The target is a cupin domain-containing protein from Nitrososphaerota: MGVKVWRWGSKEWKDVDEGIRRKVVATVEGCMIAVYEIKKGAKVPMHNHPEMQMGVIIEGKGMFRTGGGDVTLVKGDSYSLDSGEYHEFEALEDCIVVDLFIPAREDFKKEVKEPDLII

The starting binder is an antibody Fv: VH: EVQLVESGGGLVQPGRSLTLSCGASGFTVRENIMHWVRQAPGKGLEWVSGITAYTSKTGYADSVKGRFIISRDNAKNSLYLHMRSLTAEDTALYYCAKRGTGYDSSGGYFAYWGQGTLVTVSS VL: QSVLTQPPSVSAAPGQKVAISCSGSTSDLELVYFSWYQQFPGTAPKLLLYDNNKRPSGIPDRFSGSKSGTSATLGITGLQTGDEAVYFCSTVDLKGNYILFGGGTKLTVL

In silico complex, binder last:
């Protein structure tokens, strides 16, 4: 049919916590893309959620702490977190991270709007 | 108006099997992390088993691992605990519990509990 | 596996205050949040506090919680006879992916 486009410039950053902001970029029935900017030293504390999560480190260096152990990730590294997996993320350098949620995060749906363009 | 209603408890002989059910309303079981917790008469709470949302990954306490199987039926919006090789130590009131979502919280708590169904394992 | 230790019982007079401790056995518990449950005889447990110190709707502010290191504390002020119950702490054991409960503390209001 066509392509649905969400323009980067039309999306607003939401301040999540000190040093952490997110932009919910796009959503479809089965998933959602969000981008995080996380300043060096900022931490998303230990938590879980029902949605599965995959992501990639676009810039910087960070550490995941989980029940299975700790791992340091750098630019280009990808990761996945199953439903209910407890995780904490600490930025060791300023990070840009792209996350994919499967299914879309219900609590983030108000942060995304309709596509800017449908061809 | 979340509601959890357990059923299937009863008196059973050692070595036998039993299946517990938990009917849910006010939320979708597939979309939530669900648990069984038990309480022996006059004793404390013991986590038994859990199942993840969507992917159906399961976890078990050491005391039941290999004997109990947690499952769900999305069409009936129900959670099950299949118990095999029962012993007197499995005698307890079994609760179905729904966990918090983790959106504005850690998610590591039991927000809703059923009334429980009693399993008695005795000769 | 981590263990949560609670005193078996505590008591105080109406109008007084009490603290119920929950001591964790492993350092991993520094990373996780604690919850508390109130259980009256013959009833299911009820969520009292989550995320160390947050109250669900309907829980009065005389119930409070705190965490220090691997230990949590439930505080109750303005004690009422209706507060007589068993109180359980709970958290997660990250390494084993288990849910942990303390042994419970019976509160008596004299």

Binder residues carry H: or L: for the heavy or light chain, and target residues have no prefix. Numbering runs sequentially along each chain, without an antibody scheme.

At the starting site, the first two heavy-chain loops gather around Pro50 and Ser83, while CDR-H3 reaches Asn48 and Asp107. The light chain rests on Met46 and Tyr86. All structures and binding effects here are computed, not measured, and may be mistaken. Each variant is compared with its parent, the best design so far.

What happens with glycine in place of H:Ser106 and asparagine in place of H:Gly108? The modelled interaction gets weaker. The serine had a backbone hydrogen bond to Asn48, and the glycine grazed Tyr86. Moving a glycine may alter the loop's shape, but the variant cannot be placed reliably.

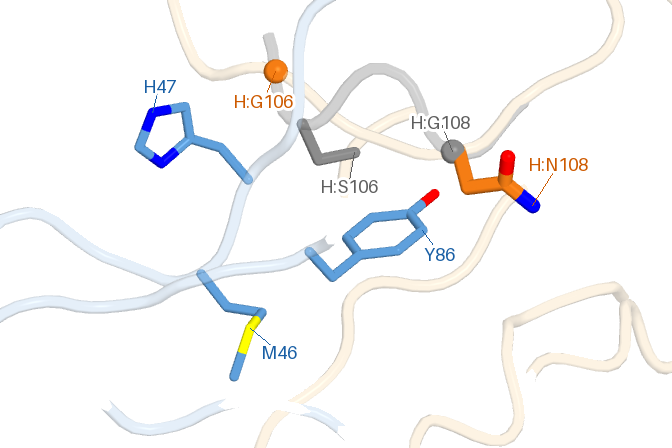
Glycine in place of H:Ser106 and asparagine in place of H:Gly108 are overlaid on the parent's pose near Met46, His47 and Tyr86, with old side chains gray, new ones orange and target residues blue. The close-ups each come from a single predicted structure, whose polar contacts are dashed; the text follows the consensus of the predictions, so the two can differ.

How about phenylalanine in place of H:Ile33 and valine in place of L:Tyr33? This pair is predicted to diminish binding. The isoleucine sat against Pro50, while the tyrosine skimmed Pro45 and Met46. A ring might crowd Pro50, though the new pose is too uncertain to tell.

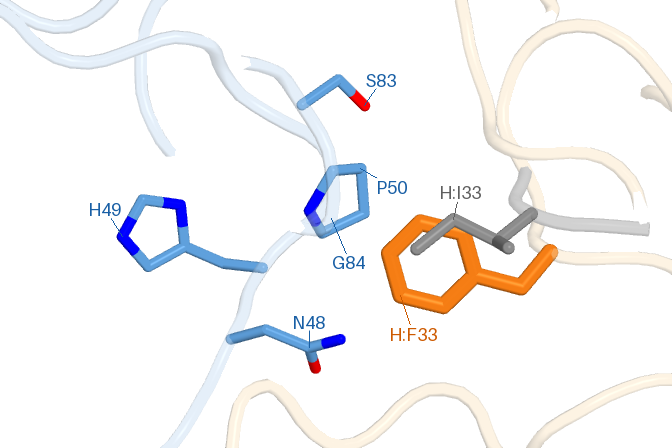
Phenylalanine in place of H:Ile33 is shown with His49, Pro50 and Ser83.

What of lysine in place of H:Thr52 and tyrosine in place of H:Thr101? Predicted binding weakens. H:Thr52 lay against Ser83, and H:Thr101 brushed His49 and Pro50. With no dependable pose, neither mutation can be singled out.

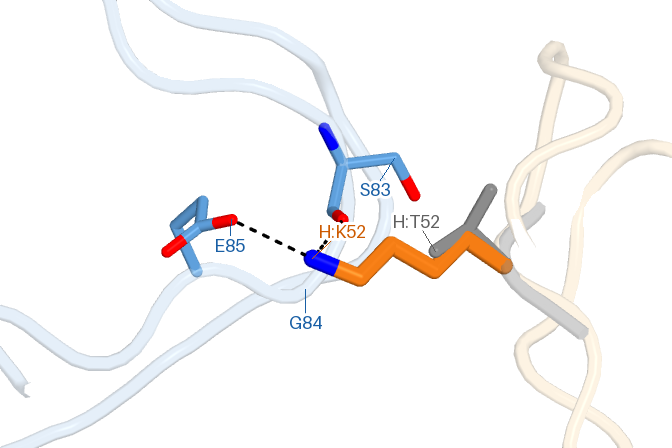
Lysine in place of H:Thr52 appears with Ser83, Gly84 and Glu85.

What if CDR-H3 takes tyrosine in place of both H:Thr101 and H:Ser105, and leucine in place of H:Gly107? The modelled interaction gets stronger, and this variant becomes the parent. All three original residues scarcely reached the target. Now H:Tyr101 lies against Pro50 and hydrogen-bonds to Glu51, Asp107 and the Glu106 backbone. H:Tyr105 settles among Val16, Val44, Pro45 and His47, while H:Leu107 covers Met46, His47 and Tyr86. Nearby, H:Asp104 gains a salt bridge to Arg22. Together, the larger side chains probably bury surface that the small ones left open.

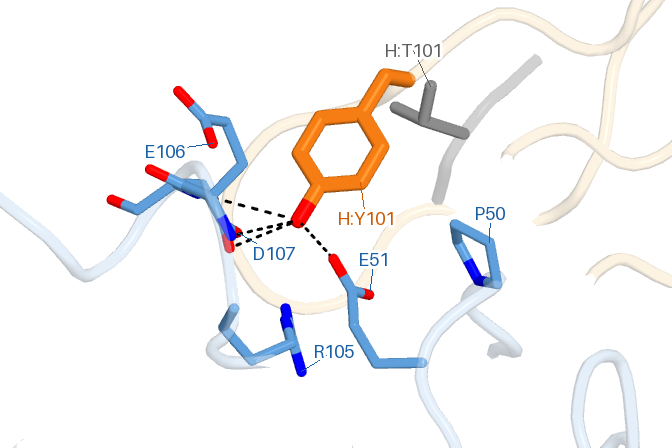
Tyrosine in place of H:Thr101 is shown with Pro50, Glu51 and Asp107.

How does the design fare with aspartate in place of H:Tyr105 and isoleucine in place of L:Leu94? Its modelled interaction gets much weaker, and no reliable pose emerges. A charge probably suits the tyrosine's largely nonpolar patch poorly, although altered branching could also disturb the leucine's fit on Met46 and Tyr86.

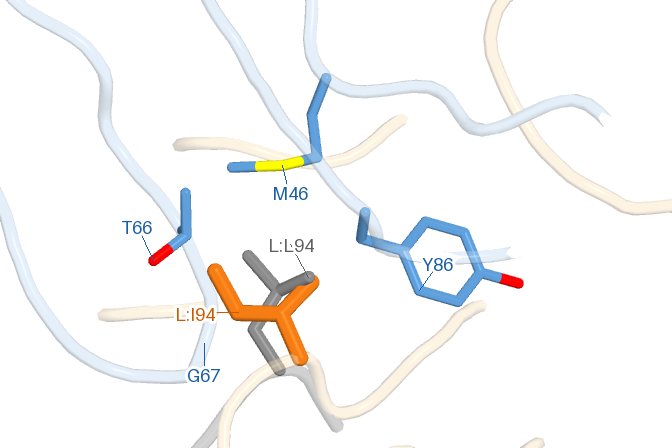
Isoleucine in place of L:Leu94 appears with Met46, Thr66 and Tyr86.

What follows from leucine in place of H:Ala53, asparagine in place of H:Tyr105 and serine in place of L:Asn97? Predicted binding diminishes sharply. The alanine met Pro50 and Ser83, and L:Asn97 only grazed Tyr86. Losing the ring against Val16 and Val44 is a plausible cause, but the new contacts are unresolved.

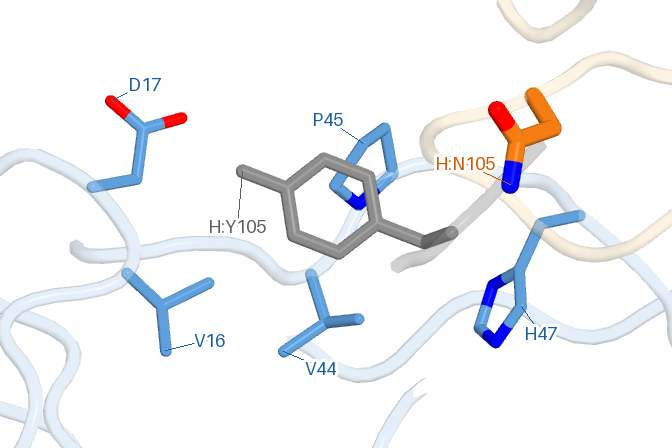
Asparagine in place of H:Tyr105 is overlaid on the parent's pose near Val16, Val44 and His47.

What do arginine in place of L:Leu31 and phenylalanine in place of L:Leu94 do? They are predicted to boost binding, and both carry forward. The arginine keeps the Met46 contact and adds a salt bridge to Glu88, despite lying near the positive Lys43 and Arg65. The phenylalanine retains Met46 and Tyr86, and its broader ring also reaches Thr66. Either addition could account for the gain.

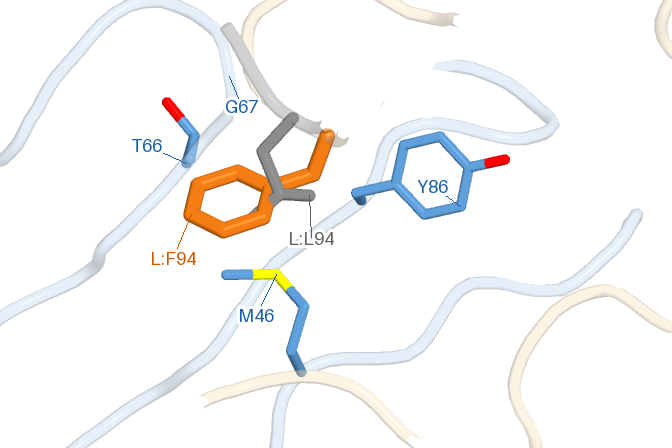
Phenylalanine in place of L:Leu94 is shown with Met46, Thr66 and Tyr86.

And leucine in place of H:Ala53, aspartate in place of H:Tyr101 and valine in place of H:Ser106? The modelled interaction becomes far weaker. The leucine adds contact with Pro103, but the aspartate keeps none of the tyrosine's packing or hydrogen bonds. The valine touches Pro45 and loses the backbone bond to Asn48. These losses apparently outweigh the new packing.

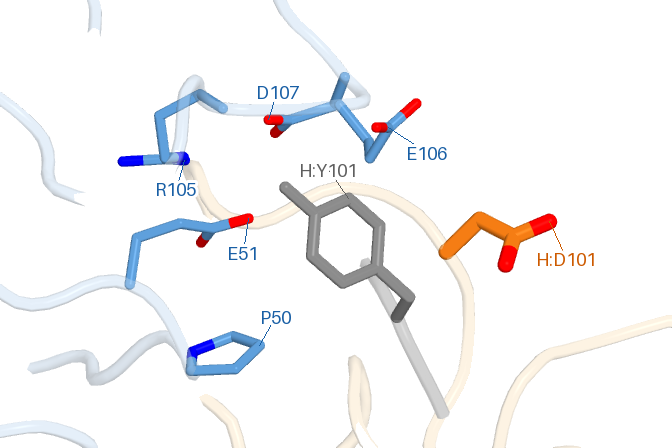
Aspartate in place of H:Tyr101 appears with Pro50, Glu51 and Asp107.

What comes of leucine in place of H:Ala111 and arginine in place of L:Lys95? Predicted binding strengthens, giving a new parent. Where the lysine skimmed Gly67, the arginine forms a salt bridge with Asp70 and a hydrogen bond to the Thr66 backbone. Its broad guanidinium group can serve both partners, which may explain the gain. Neither residue at H:111 makes steady contact, though an indirect effect is possible.

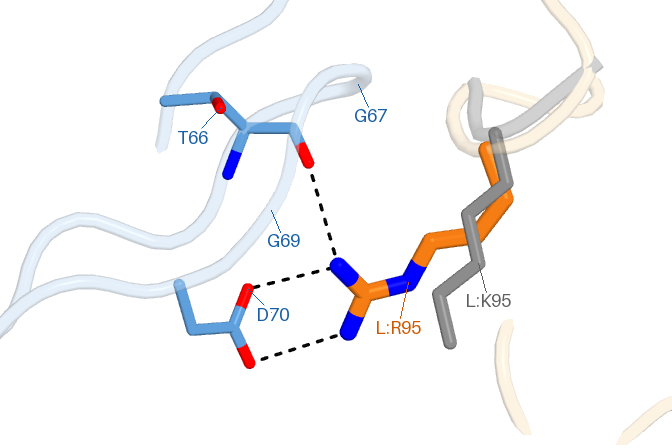
Arginine in place of L:Lys95 is shown with Thr66, Gly67 and Asp70.

How about asparagine in place of H:Ala53, valine in place of H:Asp104 and methionine in place of H:Tyr105? These are predicted to diminish binding greatly. The asparagine hydrogen-bonds to Ser83 and the Pro50 backbone. However, the valine gives up the Arg22 salt bridge and backbone bonds to Arg105 and Asp107, and the methionine loses His47. H:Ser106 also releases Asn48, suggesting a wider disturbance of CDR-H3.

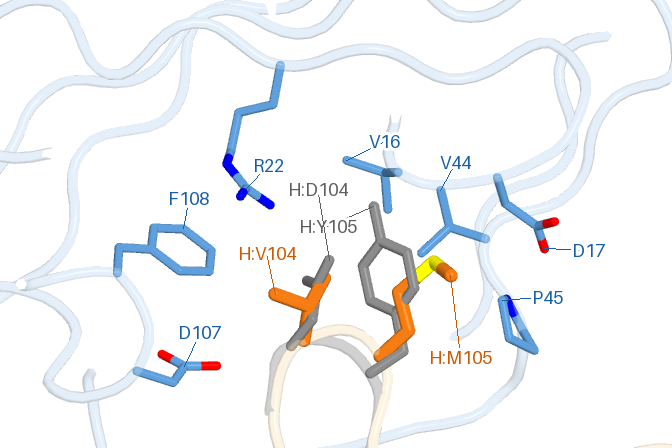
Methionine in place of H:Tyr105 and valine in place of H:Asp104 appear with Val16, Arg22, Val44 and Phe108.

What happens with glutamate in place of both H:Arg30 and H:Gly102, and histidine in place of H:Tyr105? The modelled interaction weakens. Neither glutamate finds a steady partner, at positions that had little or no contact before. The histidine hydrogen-bonds to Tyr36 but leaves Val16 and Pro45, and H:Tyr103 loses hydrogen bonds to Arg22 and Glu111. Both losses may contribute.

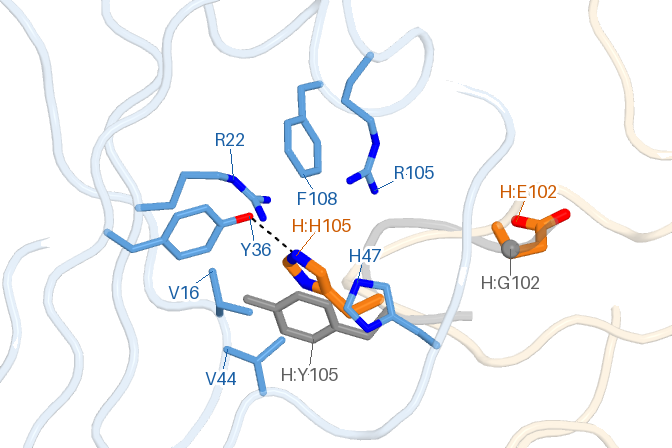
Histidine in place of H:Tyr105 and glutamate in place of H:Gly102 are shown with Val16, Arg22, Tyr36 and His47.

What about threonine in place of H:Tyr101 and lysine in place of L:Arg95? Binding is predicted to be much weaker. In this parent, the tyrosine hydrogen-bonds to Asn48 and lies along His49 and Pro50, contacts the shorter threonine lacks. The lysine lets go of Thr66 and Asp70, so positive charge alone seems insufficient there.

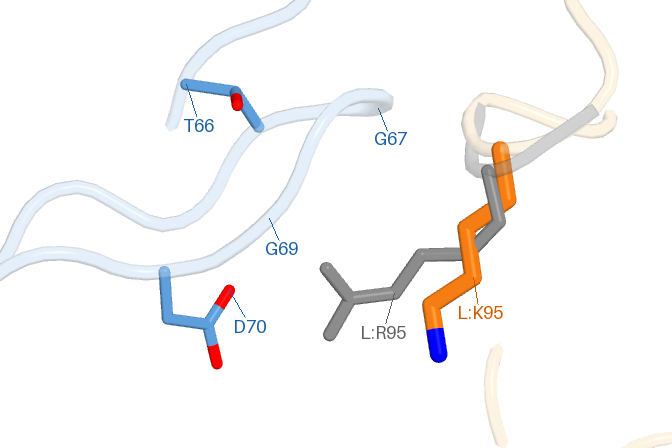
Lysine in place of L:Arg95 appears with Thr66, Gly67 and Asp70.

Where do lysine in place of H:Gly100, glutamate in place of H:Asp104 and glycine in place of L:Asn97 lead? The modelled interaction gets stronger, and all three are kept. One carbon longer than aspartate, the glutamate preserves the Arg22 salt bridge while reaching Val16 and hydrogen-bonding to Tyr36. H:Tyr103 also gains a hydrogen bond to Lys14. The other two positions still make little or no contact, so the glutamate is the likeliest contributor, though it is not tested alone.

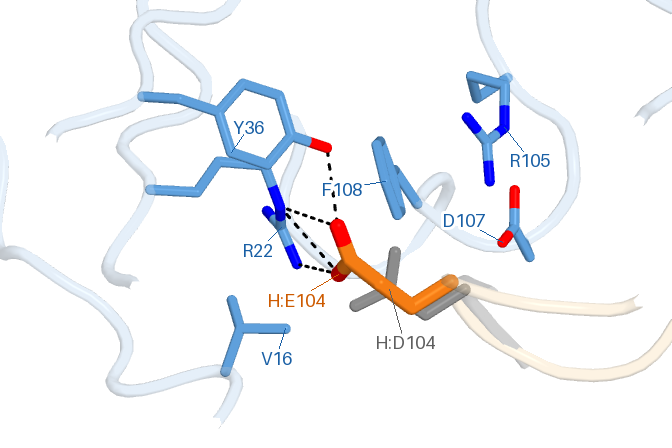
Glutamate in place of H:Asp104 is shown with Val16, Arg22 and Tyr36.

What results from glycine in place of H:Glu104 and lysine in place of L:Arg95? The pair is predicted to diminish binding. Glycine keeps the backbone bonds to Arg105 and Asp107 but has no side chain for Val16, Arg22, Tyr36 or Phe108. The lysine again misses Thr66 and Asp70, so lost salt bridges probably matter.

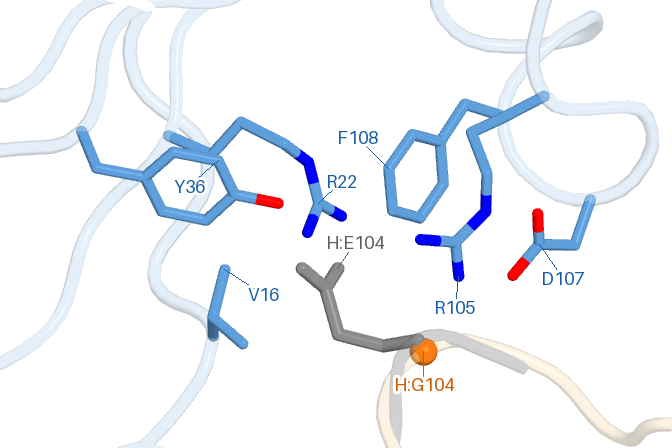
Glycine in place of H:Glu104 appears with Arg22, Tyr36 and Phe108.

How do glycine in place of H:Leu107, isoleucine in place of L:Arg31 and leucine in place of L:Phe94 fare? The modelled interaction gets far weaker. The glycine leaves Met46 and His47, the isoleucine cannot pair with Glu88, and the leucine falls short of Thr66. Thinner coverage of this face likely adds to the cost of the missing salt bridge.

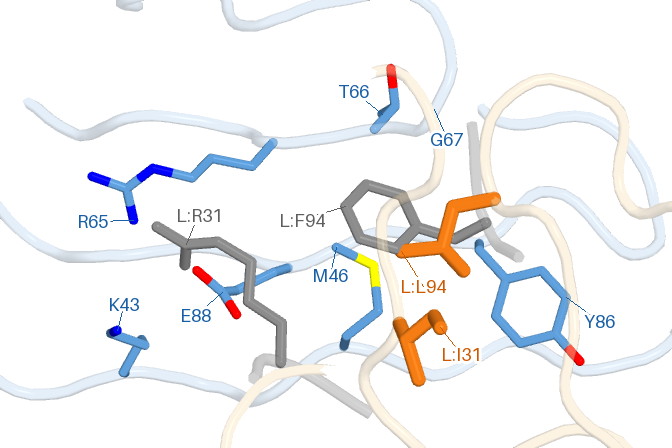
Leucine in place of L:Phe94 and isoleucine in place of L:Arg31 are shown with Met46, Thr66, Tyr86 and Glu88.

What of serine in place of H:Thr55 and leucine in place of H:Tyr103? Predicted binding diminishes. The serine trades contact with Met52 for a hydrogen bond to Asp82. The leucine merely brushes Asp107, whereas the tyrosine lay against Phe108 and hydrogen-bonded to Lys14, Arg22 and Glu111. This charged patch appears to prefer a ring with a polar tip.

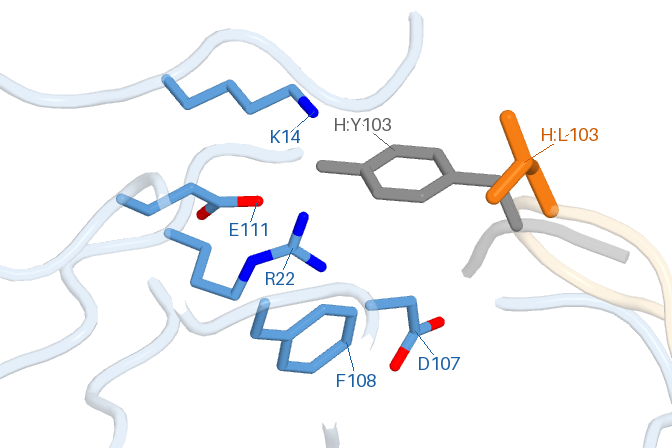
Leucine in place of H:Tyr103 appears with Lys14, Arg22, Asp107 and Glu111.

The best design overall is the variant that introduces H:Lys100, H:Glu104 and L:Gly97. It inherits H:Tyr101, H:Tyr105, H:Leu107, H:Leu111, L:Arg31, L:Phe94 and L:Arg95. Its modelled interaction is far stronger than the starting one, and its interface is predicted with confidence.

Its sequence is: VH: EVQLVESGGGLVQPGRSLTLSCGASGFTVRENIMHWVRQAPGKGLEWVSGITAYTSKTGYADSVKGRFIISRDNAKNSLYLHMRSLTAEDTALYYCAKRKYGYEYSLGYFLYWGQGTLVTVSS VL: QSVLTQPPSVSAAPGQKVAISCSGSTSDLERVYFSWYQQFPGTAPKLLLYDNNKRPSGIPDRFSGSKSGTSATLGITGLQTGDEAVYFCSTVDFRGGYILFGGGTKLTVL

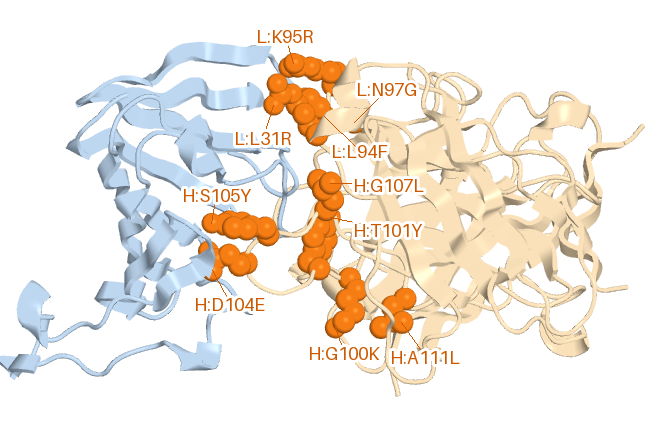
The final complex shows the target in pale blue and the binder in pale orange, with mutated side chains as orange spheres.

Against this target, the predictions favor a CDR-H3 rich in large side chains. That means tyrosine at H:101 beside Pro50, at H:103 among Lys14, Arg22 and Glu111, and at H:105 against Val16 and Val44. They also favor a long acidic residue at H:104 for Arg22 and Tyr36, and an intact backbone bond from H:Ser106 to Asn48. Around Met46 and Tyr86 they prefer hydrophobic bulk at H:107 and L:94, with arginines at L:31 and L:95 reaching Glu88 and Asp70.

They disfavor variants that replace those tyrosines, remove the salt bridges, or enlarge H:Ile33, H:Thr52 or H:Ala53 near Pro50 and Ser83. Because every variant combines mutations, each single-position preference remains an inference.